Q: The target is a bacterial Zn-ribbon domain-containing OB-fold protein: MNNAHALAGDPYVAAFPENLPFWEAAARGRLLLPRCADCGQAHWHPRAHCPYCRSEAVRWEEASGRGTIHACTVIRRPDSHCVLAYVQVEEGPLMMTNIIDAAPEDLHIGMAVRCDFRATAEGRHAPVFRPA

The starting nanobody, numbered sequentially along its chain, is: QVQLQESGGGLVQAGGSLRLSCAASGTIENVISMGWYRQAPGKERELVAGIEFFGFTDYADSVKGRFTISRDNAKNTVYLQMNSLKPEDTAVYYCAVKIFDERRGFEPVEYWGQGTQVTVSS

A model of the two together, with the target as the first chain:
């Protein structure tokens, strides 16, 4: 009944079924990254083939959830705002994500952040980052 | 460069439905969000619905429960399903895409469609 049930009906997951392990782990608060066993590099966005060496030896690895802000911007809405960012995770890749729990004026490039998760309207959990 | 192709506008009676589509093509890497804005005569352009790359959505209060934004990530296409349309929804609807441009230090850059007219008659 949990997140696995919600994922079965989620068209976002259905569009890229090779990424199901990522979403299952996210439902449990764990960030996975794909890492190539042949060239050793982790990458983002998750793919079945390594974007660097094209190997199929891509395996899921649990990431630390730590990173730094590489770039960010604020999207203004009538009654709210959101912070969108690239975060450089410790494992190497840049992840496009949201920054939560911080005022925009307190954010800066290089700021340490830690992964958390936020549910979408469909019940899928997606990674977000907050001040460490 | 990003090109946006909008479709689905038109004339509809109050209570009716329309589905807008916006396909993005060109250099579409690093898409932050896609969304729909509208502008009625004499009014400012306002956000109608937005969807972020992980699927987080947001809606103007005036359309919540009636409009649904969705996207097909494989086609870089965003849709706006508009149900229970009211004359107040009459406007030009614009598709917008925001990206992080690596060559500009990851500054956000917005691209806009030409707009599609939606007219809701009583």
């Amino acid at each position: 009944m949990n997140n696995a049930h919600a994922l079965a009906g989620d068209p976002y997951v259905a569009a890229f079924p090779e990424n199901l392990p990522f979403w299952e782990a996210a439902a449990r608060g764990r960030l996975l990254l794909p890492r190539c066993a042949d060239c050793g590099q982790a990458h983002w966005h998750p793919r079945a083939h390594c974007p660097y060496c094209r190997s199929e030896a891509v395996r899921w690895e649990e990431a630390s959830g730590r990173g730094t802000i590489h770039a960010c911007t604020v999207i203004r809405r009538p009654d709210s705002h959101c912070v969108l960012a690239y975060v450089q995770v410790e494992e190497g890749p840049l992840m496009m994500t949201n920054i939560i729990d911080a005022a925009p004026e307190d954010l800066h490039i290089g700021m340490a952040v830690r992964c958390d998760f936020r549910a979408t309207a469909e019940g899928r959990h997606a990674p977000v980052f907050r001040p460490a | 460069q990003v090109q946006l192709q909008e479709s689905g506008g038109g004339l509809v009676q109050a209570g009716g439905s329309l589905r807008l589509s916006c396909a993005a093509s060109g250099t579409i890497e690093n898409v932050i969000s896609m969304g729909w804005y509208r502008q009625a005569p004499g009014k400012e352009r306002e956000l109608v619905a937005g969807i972020e790359f992980f699927g987080f959505t947001d809606y103007a209060d005036s359309v919540k429960g009636r409009f649904t934004i969705s996207r097909d990530n494989a086609k870089n296409t965003v849709y706006l399903q508009m149900n229970s349309l009211k004359p107040e929804d009459t406007a030009v609807y614009y598709c917008a895409v925001k990206i992080f441009d690596e060559r500009r230090g990851f500054e956000p850059v917005e691209y806009w469609g030409q707009g599609t007219q939606v007219t809701v008659s009583s």

A: Every structure and binding outcome discussed here is computed rather than measured.

Q: Is the E52Q variant predicted to retain, exceed or fall short of the starting design's binding?

A: To retain it. In the binder's CDR2, glutamate and glutamine both rest against target Leu84 and hydrogen-bond to Asn98, so the charge seems dispensable. The starting design remains the baseline.

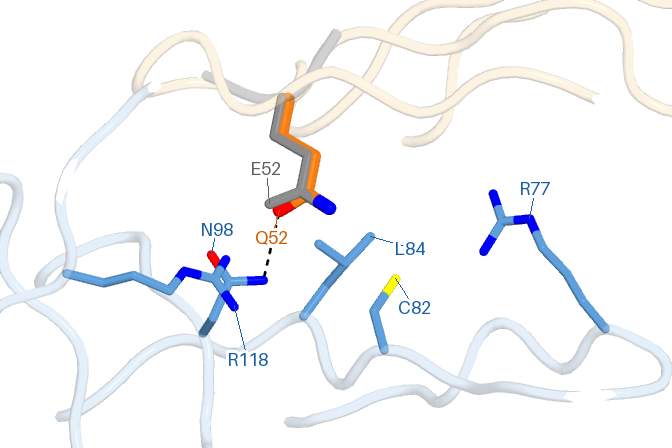
E52Q, with the old side chain gray, the new one orange, and target residues including Leu84 and Asn98 blue. Dashes in these pictures mark polar contacts in a single prediction; the text counts only contacts that most of the models share.

Q: What is the expected affinity change for F100Q?

A: A decrease. Phe100 in CDR3 lies against target Cys72, Thr73, Leu84, Ala85 and Tyr86, whereas the glutamine variant cannot be placed reliably. This strand surface probably suits a nonpolar ring better than a polar amide. Phe100 stays.

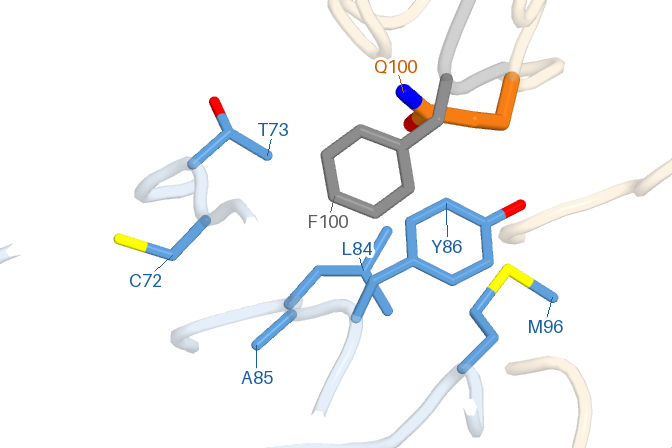
F100Q beside target Cys72, Thr73, Leu84, Ala85 and Tyr86.

Q: Would F56E hurt how this binder sticks to the target?

A: Yes, it's predicted to hurt. Phe56 in CDR2 touches target Arg118, Thr120, Ala126 and Val128, and with glutamate no dependable binding mode emerges. A possible charge pair with Arg118 apparently cannot replace the ring's packing, so the swap is dropped.

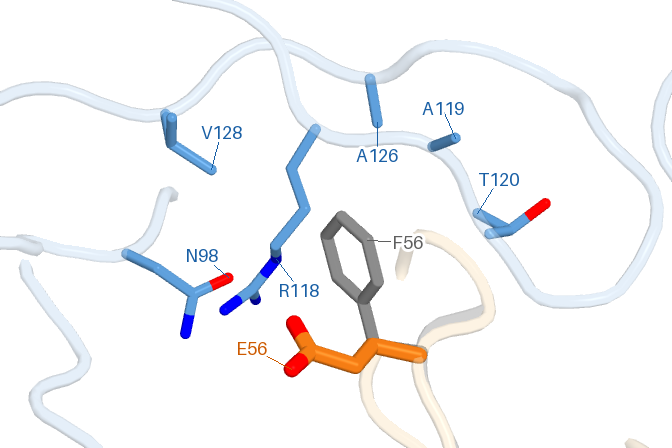
F56E laid onto the earlier design's pose, near target Arg118, Thr120, Ala126 and Val128.

Q: What happens to binding in the F54T variant?

A: It is predicted to stay put, but in a different pose. Phe54 in CDR2 contacts target Trp23, Trp44, Ala126 and Pro127, with a backbone hydrogen bond to Arg124. Thr54 instead meets target Ala71 and Tyr86, so this says little about threonine's fit at the original site. The baseline is unchanged.

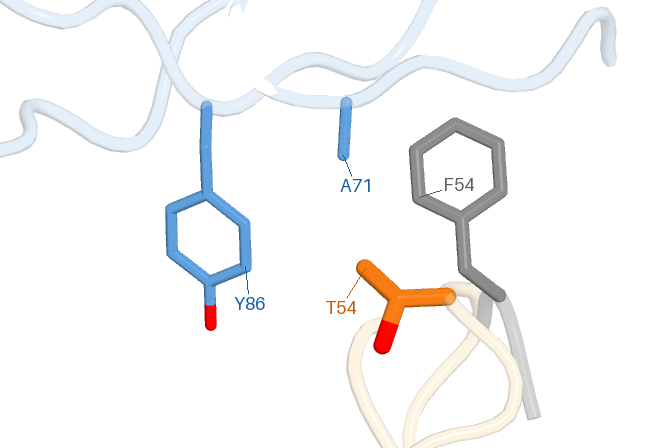
F54T with the old binder laid onto the new pose, beside target Ala71 and Tyr86.

Q: Which better describes F106Y: a stronger binder than the baseline, or a weaker one?

A: A stronger one, by prediction. In CDR3, either ring sits against target His70, Tyr86 and Leu94. The added hydroxyl may suit this partly polar patch, but the unchanged contacts don't explain the gain. F106Y joins the baseline.

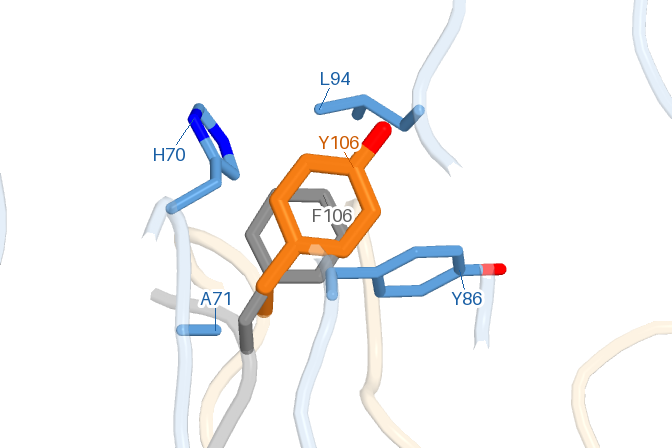
F106Y with target His70, Ala71, Tyr86 and Leu94.

Q: Does D58W retain, exceed or fall short of the new baseline's binding?

A: It is predicted to exceed it. Asp58 in CDR2 forms a salt bridge with target Arg77. Tryptophan gives that up, but still lies against Arg77 and also reaches Pro78. A broad ring covering arginine and proline may be worth more than a charge pair that competes with water. D58W is carried forward.

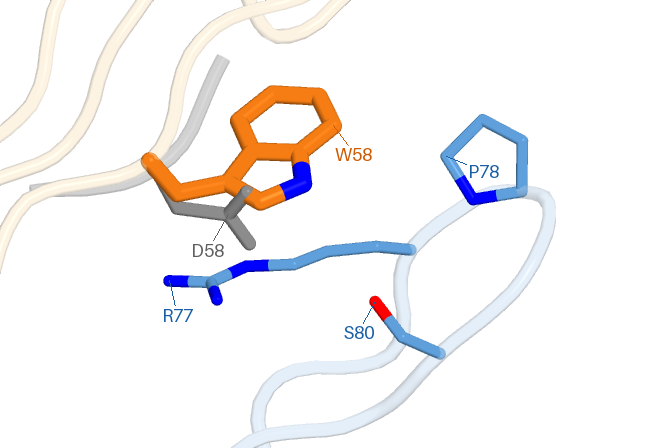
D58W with target Arg77, Pro78 and Ser80.

Q: How is affinity expected to change with F56V?

A: It decreases. Of the phenylalanine's target partners, Arg118, Thr120, Ala126 and Val128, valine keeps only Thr120, while contacts elsewhere are both gained and lost. Taken with F56E, this suggests that the position needs a large ring's reach as well as nonpolar character. Phe56 stays.

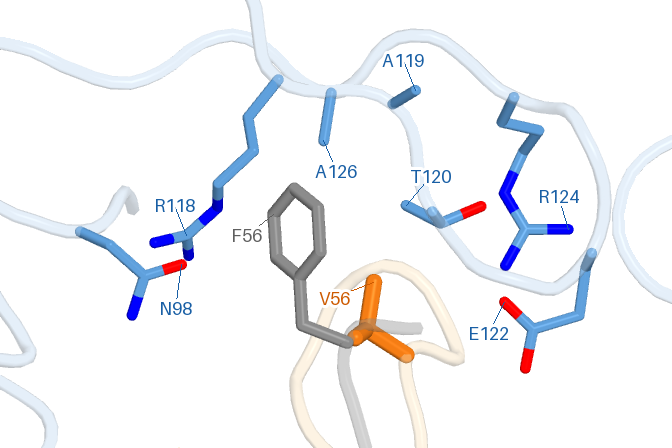
F56V near target Arg118, Ala119, Thr120 and Ala126.

Q: Would Y106W hurt binding?

A: No, the prediction shows no real effect. Tryptophan keeps the contacts with target His70, Tyr86 and Leu94, adds Ala71 and hydrogen-bonds to His70. Extra contacts need not make a better design, and the baseline keeps Tyr106.

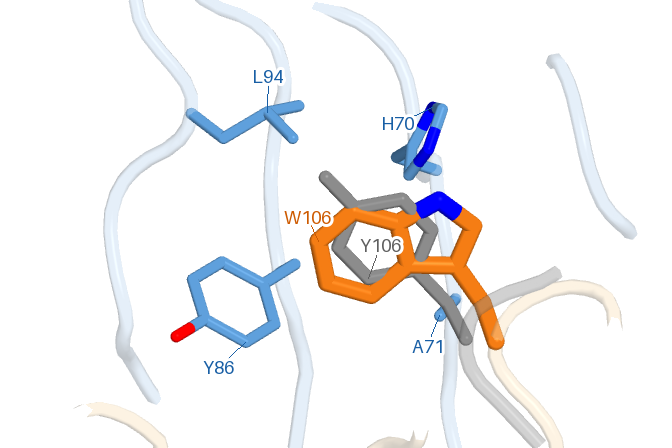
Y106W with target His70, Ala71, Tyr86 and Leu94.

Q: What happens to binding with E29D/F54G?

A: It is predicted to drop sharply. In the baseline, Glu29 in CDR1 touches target His45, forms a salt bridge with Arg47 and has a backbone hydrogen bond to Tyr86. Binder Phe54 sits at the target's Trp23 and Trp44 patch. The variant has no trustworthy pose. Glycine could empty that patch and loosen the loop, but this pair alone cannot assign blame. Neither swap is kept.

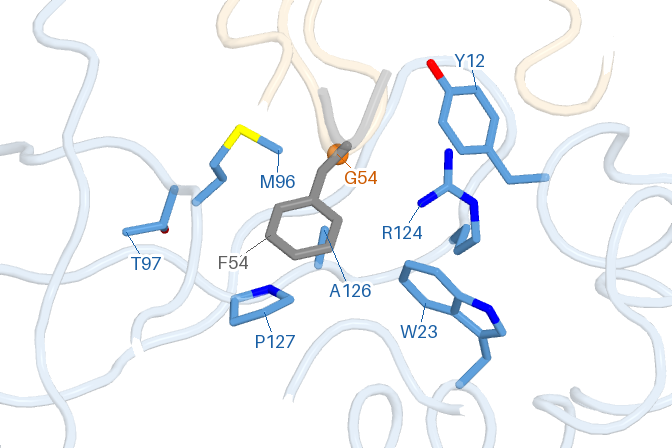
F54G laid onto the earlier design's pose, near target Trp23, Arg124, Ala126 and Pro127.

Q: Is S33W a stronger binder than the baseline, or a weaker one?

A: Stronger, as modelled. Ser33 in CDR1 only grazes target Ile75 and Leu84, while tryptophan packs against both. Covering these hydrophobic side chains plausibly outweighs binder Glu52 losing touch with Leu84. S33W enters the baseline.

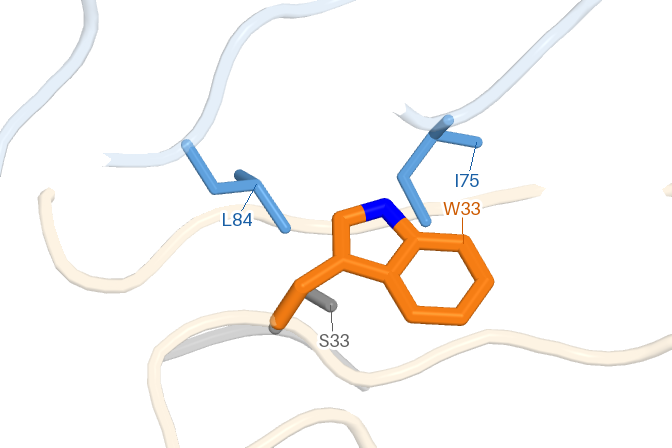
S33W with target Ile75 and Leu84.

Q: Does K98L retain, exceed or fall short of that baseline's binding?

A: It is expected to retain it. Lys98 in CDR3 contacts target Ile75 and Leu84, leucine contacts Thr73 and Leu84, and binder Phe54 picks up target Phe22. Hydrocarbon packing may matter more here than the positive charge. Lys98 stays.

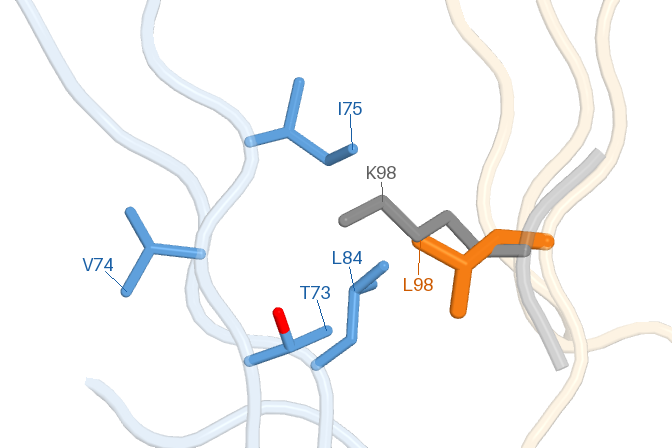
K98L with target Thr73, Val74, Ile75 and Leu84.

Q: What affinity change is expected for E102R?

A: None to speak of. Glu102 in CDR3 just brushes target Tyr86, and arginine finds no consistent partner, which probably explains why reversing the charge matters so little. The baseline stands.

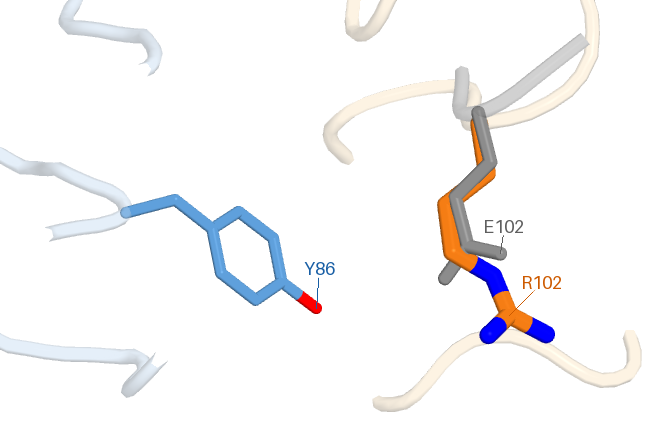
E102R with target Tyr86.

Q: Would F54D hurt how the binder sticks?

A: Yes, it's predicted to hurt badly. Phe54 packs against target Trp23, Trp44, Ala126 and Pro127, but with aspartate the binder has no convincing placement. Putting a charge in such nonpolar surroundings is likely costly. The swap is discarded.

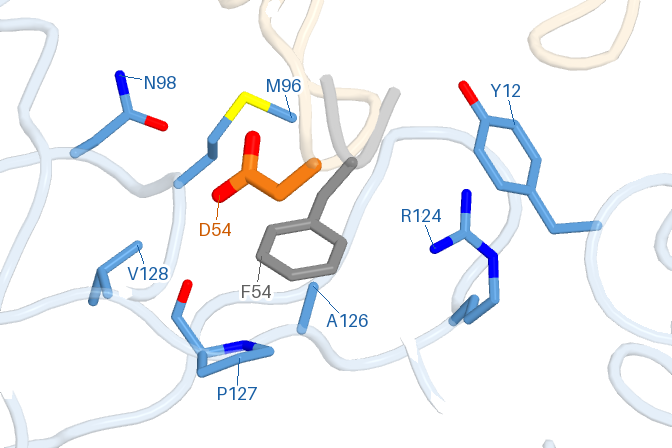
F54D laid onto the earlier design's pose, near target Asn98, Arg124, Ala126 and Pro127.

Q: What happens to binding in the F53Q variant?

A: The modelled binding goes down. Phe53 in CDR2 touches target His45 and Met96 and has a backbone hydrogen bond to Tyr12. Glutamine keeps only Met96, adding a hydrogen bond to its backbone, and binder Phe56 loses target Val128. The new bond seems a poor trade for the ring, so Phe53 stays.

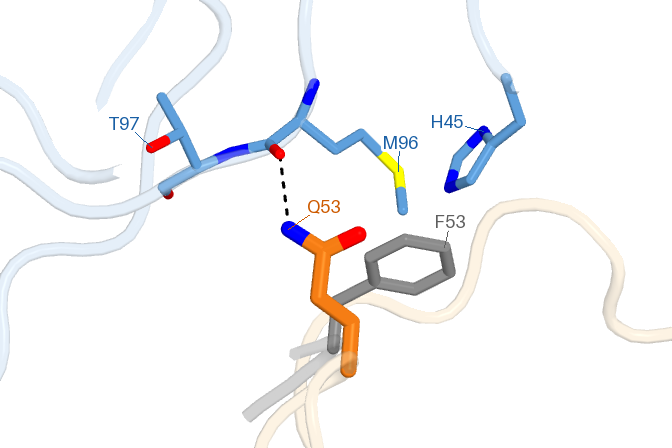
F53Q with target His45, Met96 and Thr97.

Q: Is E29D alone a stronger binder than the baseline, or a weaker one?

A: Neither; it is predicted to bind equivalently. In this baseline Glu29 has no lasting target contact, and aspartate touches target His45. That points to glycine as the likely problem in E29D/F54G, although the baseline has since changed. Glu29 is retained.

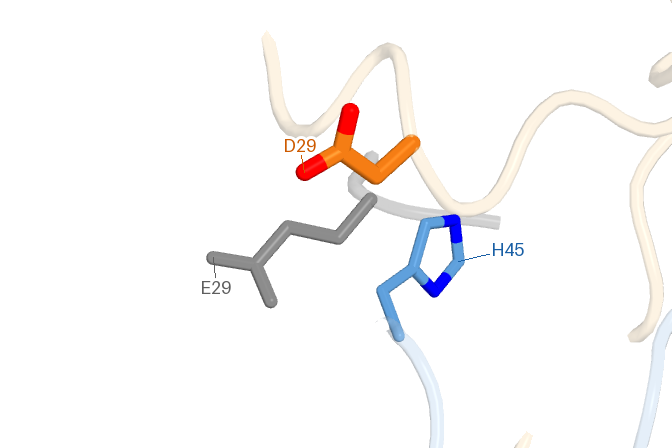
E29D with target His45.

Q: Does G55F/P108Y retain, exceed or fall short of the baseline's binding?

A: It is predicted to fall short. In CDR2, Gly55's backbone hydrogen bond to target Tyr12 gives way to ring packing on that residue. In CDR3, tyrosine touches target Thr73 just as Pro108 does. Binder Glu52 shifts from target Cys82 to Leu84, which binder Lys98 loses. Replacing glycine or proline can alter a loop's shape, but either swap could be responsible, and both are dropped.

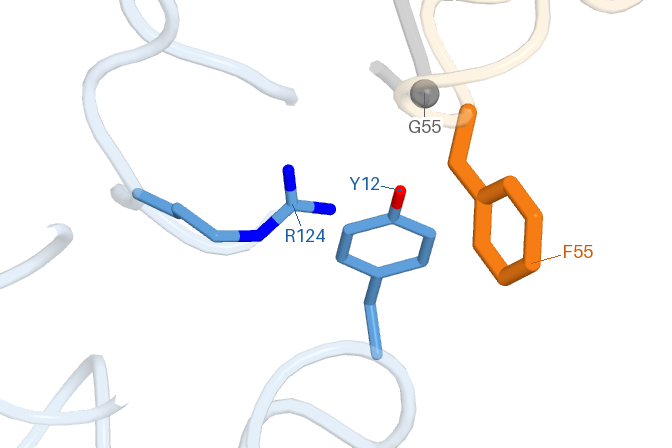
G55F with target Tyr12 and Arg124.

Q: What is the expected affinity change for I32A/F54N?

A: An increase. In CDR1, Ala32 keeps isoleucine's contacts with target Leu84 and Met96 but loses Ala85. Asn54 gives up the ring's packing, keeps the backbone hydrogen bond to target Arg124 and adds a hydrogen bond to Asn98. Binder Phe53 trades target His45 for Leu84 and Thr97, among other shifts. A smaller residue at 32 may let its neighbours settle, and a neutral amide at 54 may fit where a charge does not, but neither swap can be credited alone. Both are kept.

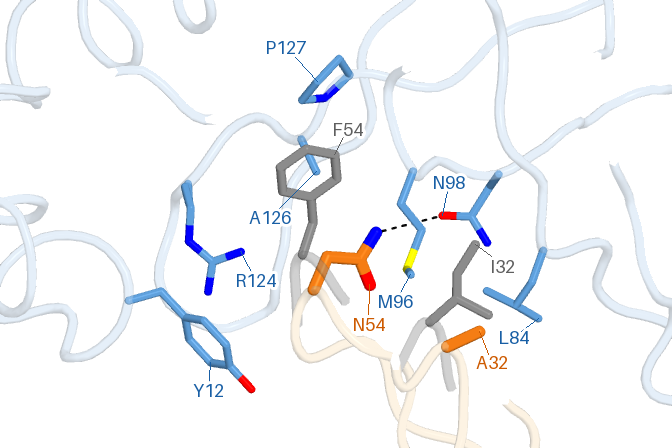
I32A/F54N with target Leu84, Met96, Asn98 and Arg124.

Q: Which design is best overall?

A: The one carrying I32A/S33W/F54N/D58W/F106Y, which has a confidently modelled interface and is predicted to bind far better than the start: QVQLQESGGGLVQAGGSLRLSCAASGTIENVAWMGWYRQAPGKERELVAGIEFNGFTWYADSVKGRFTISRDNAKNTVYLQMNSLKPEDTAVYYCAVKIFDERRGYEPVEYWGQGTQVTVSS

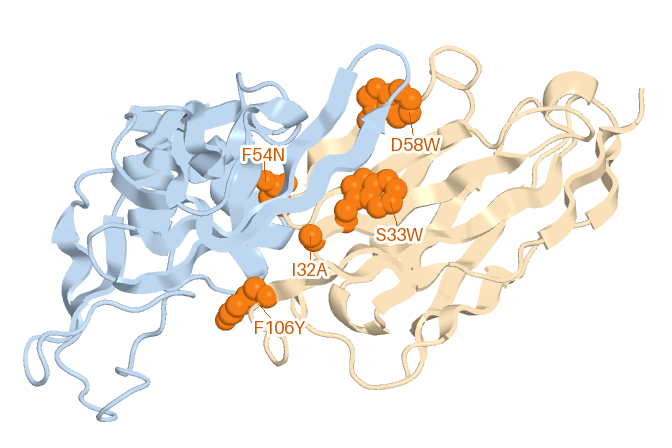
The final complex, with the target pale blue, the binder pale orange and the side chains that differ from the start as orange spheres.

Q: What does this target want from a binder?

A: The predictions favor aromatic side chains spread over its strands. Binder Phe100 and Trp33 cover the area around target Leu84, binder Phe53 sits on target Met96, and binder Phe56 spans target Arg118, Thr120 and Ala126. Tryptophan at binder position 58 is preferred to a salt-bridging aspartate beside target Arg77. At binder position 106, tyrosine improves on phenylalanine near target His70 and Tyr86, with tryptophan about equal to tyrosine.

Bulk is not favored everywhere: alanine at 32 together with a hydrogen-bonding asparagine at 54 does better than the larger original pair. Binder positions 29, 52, 98 and 102 tolerate the single swaps tried, without gain.

The predictions argue against glutamine at 53 or 100, valine or glutamate at 56, and the G55F/P108Y pair. Above all, they disfavor aspartate, and probably glycine, at 54.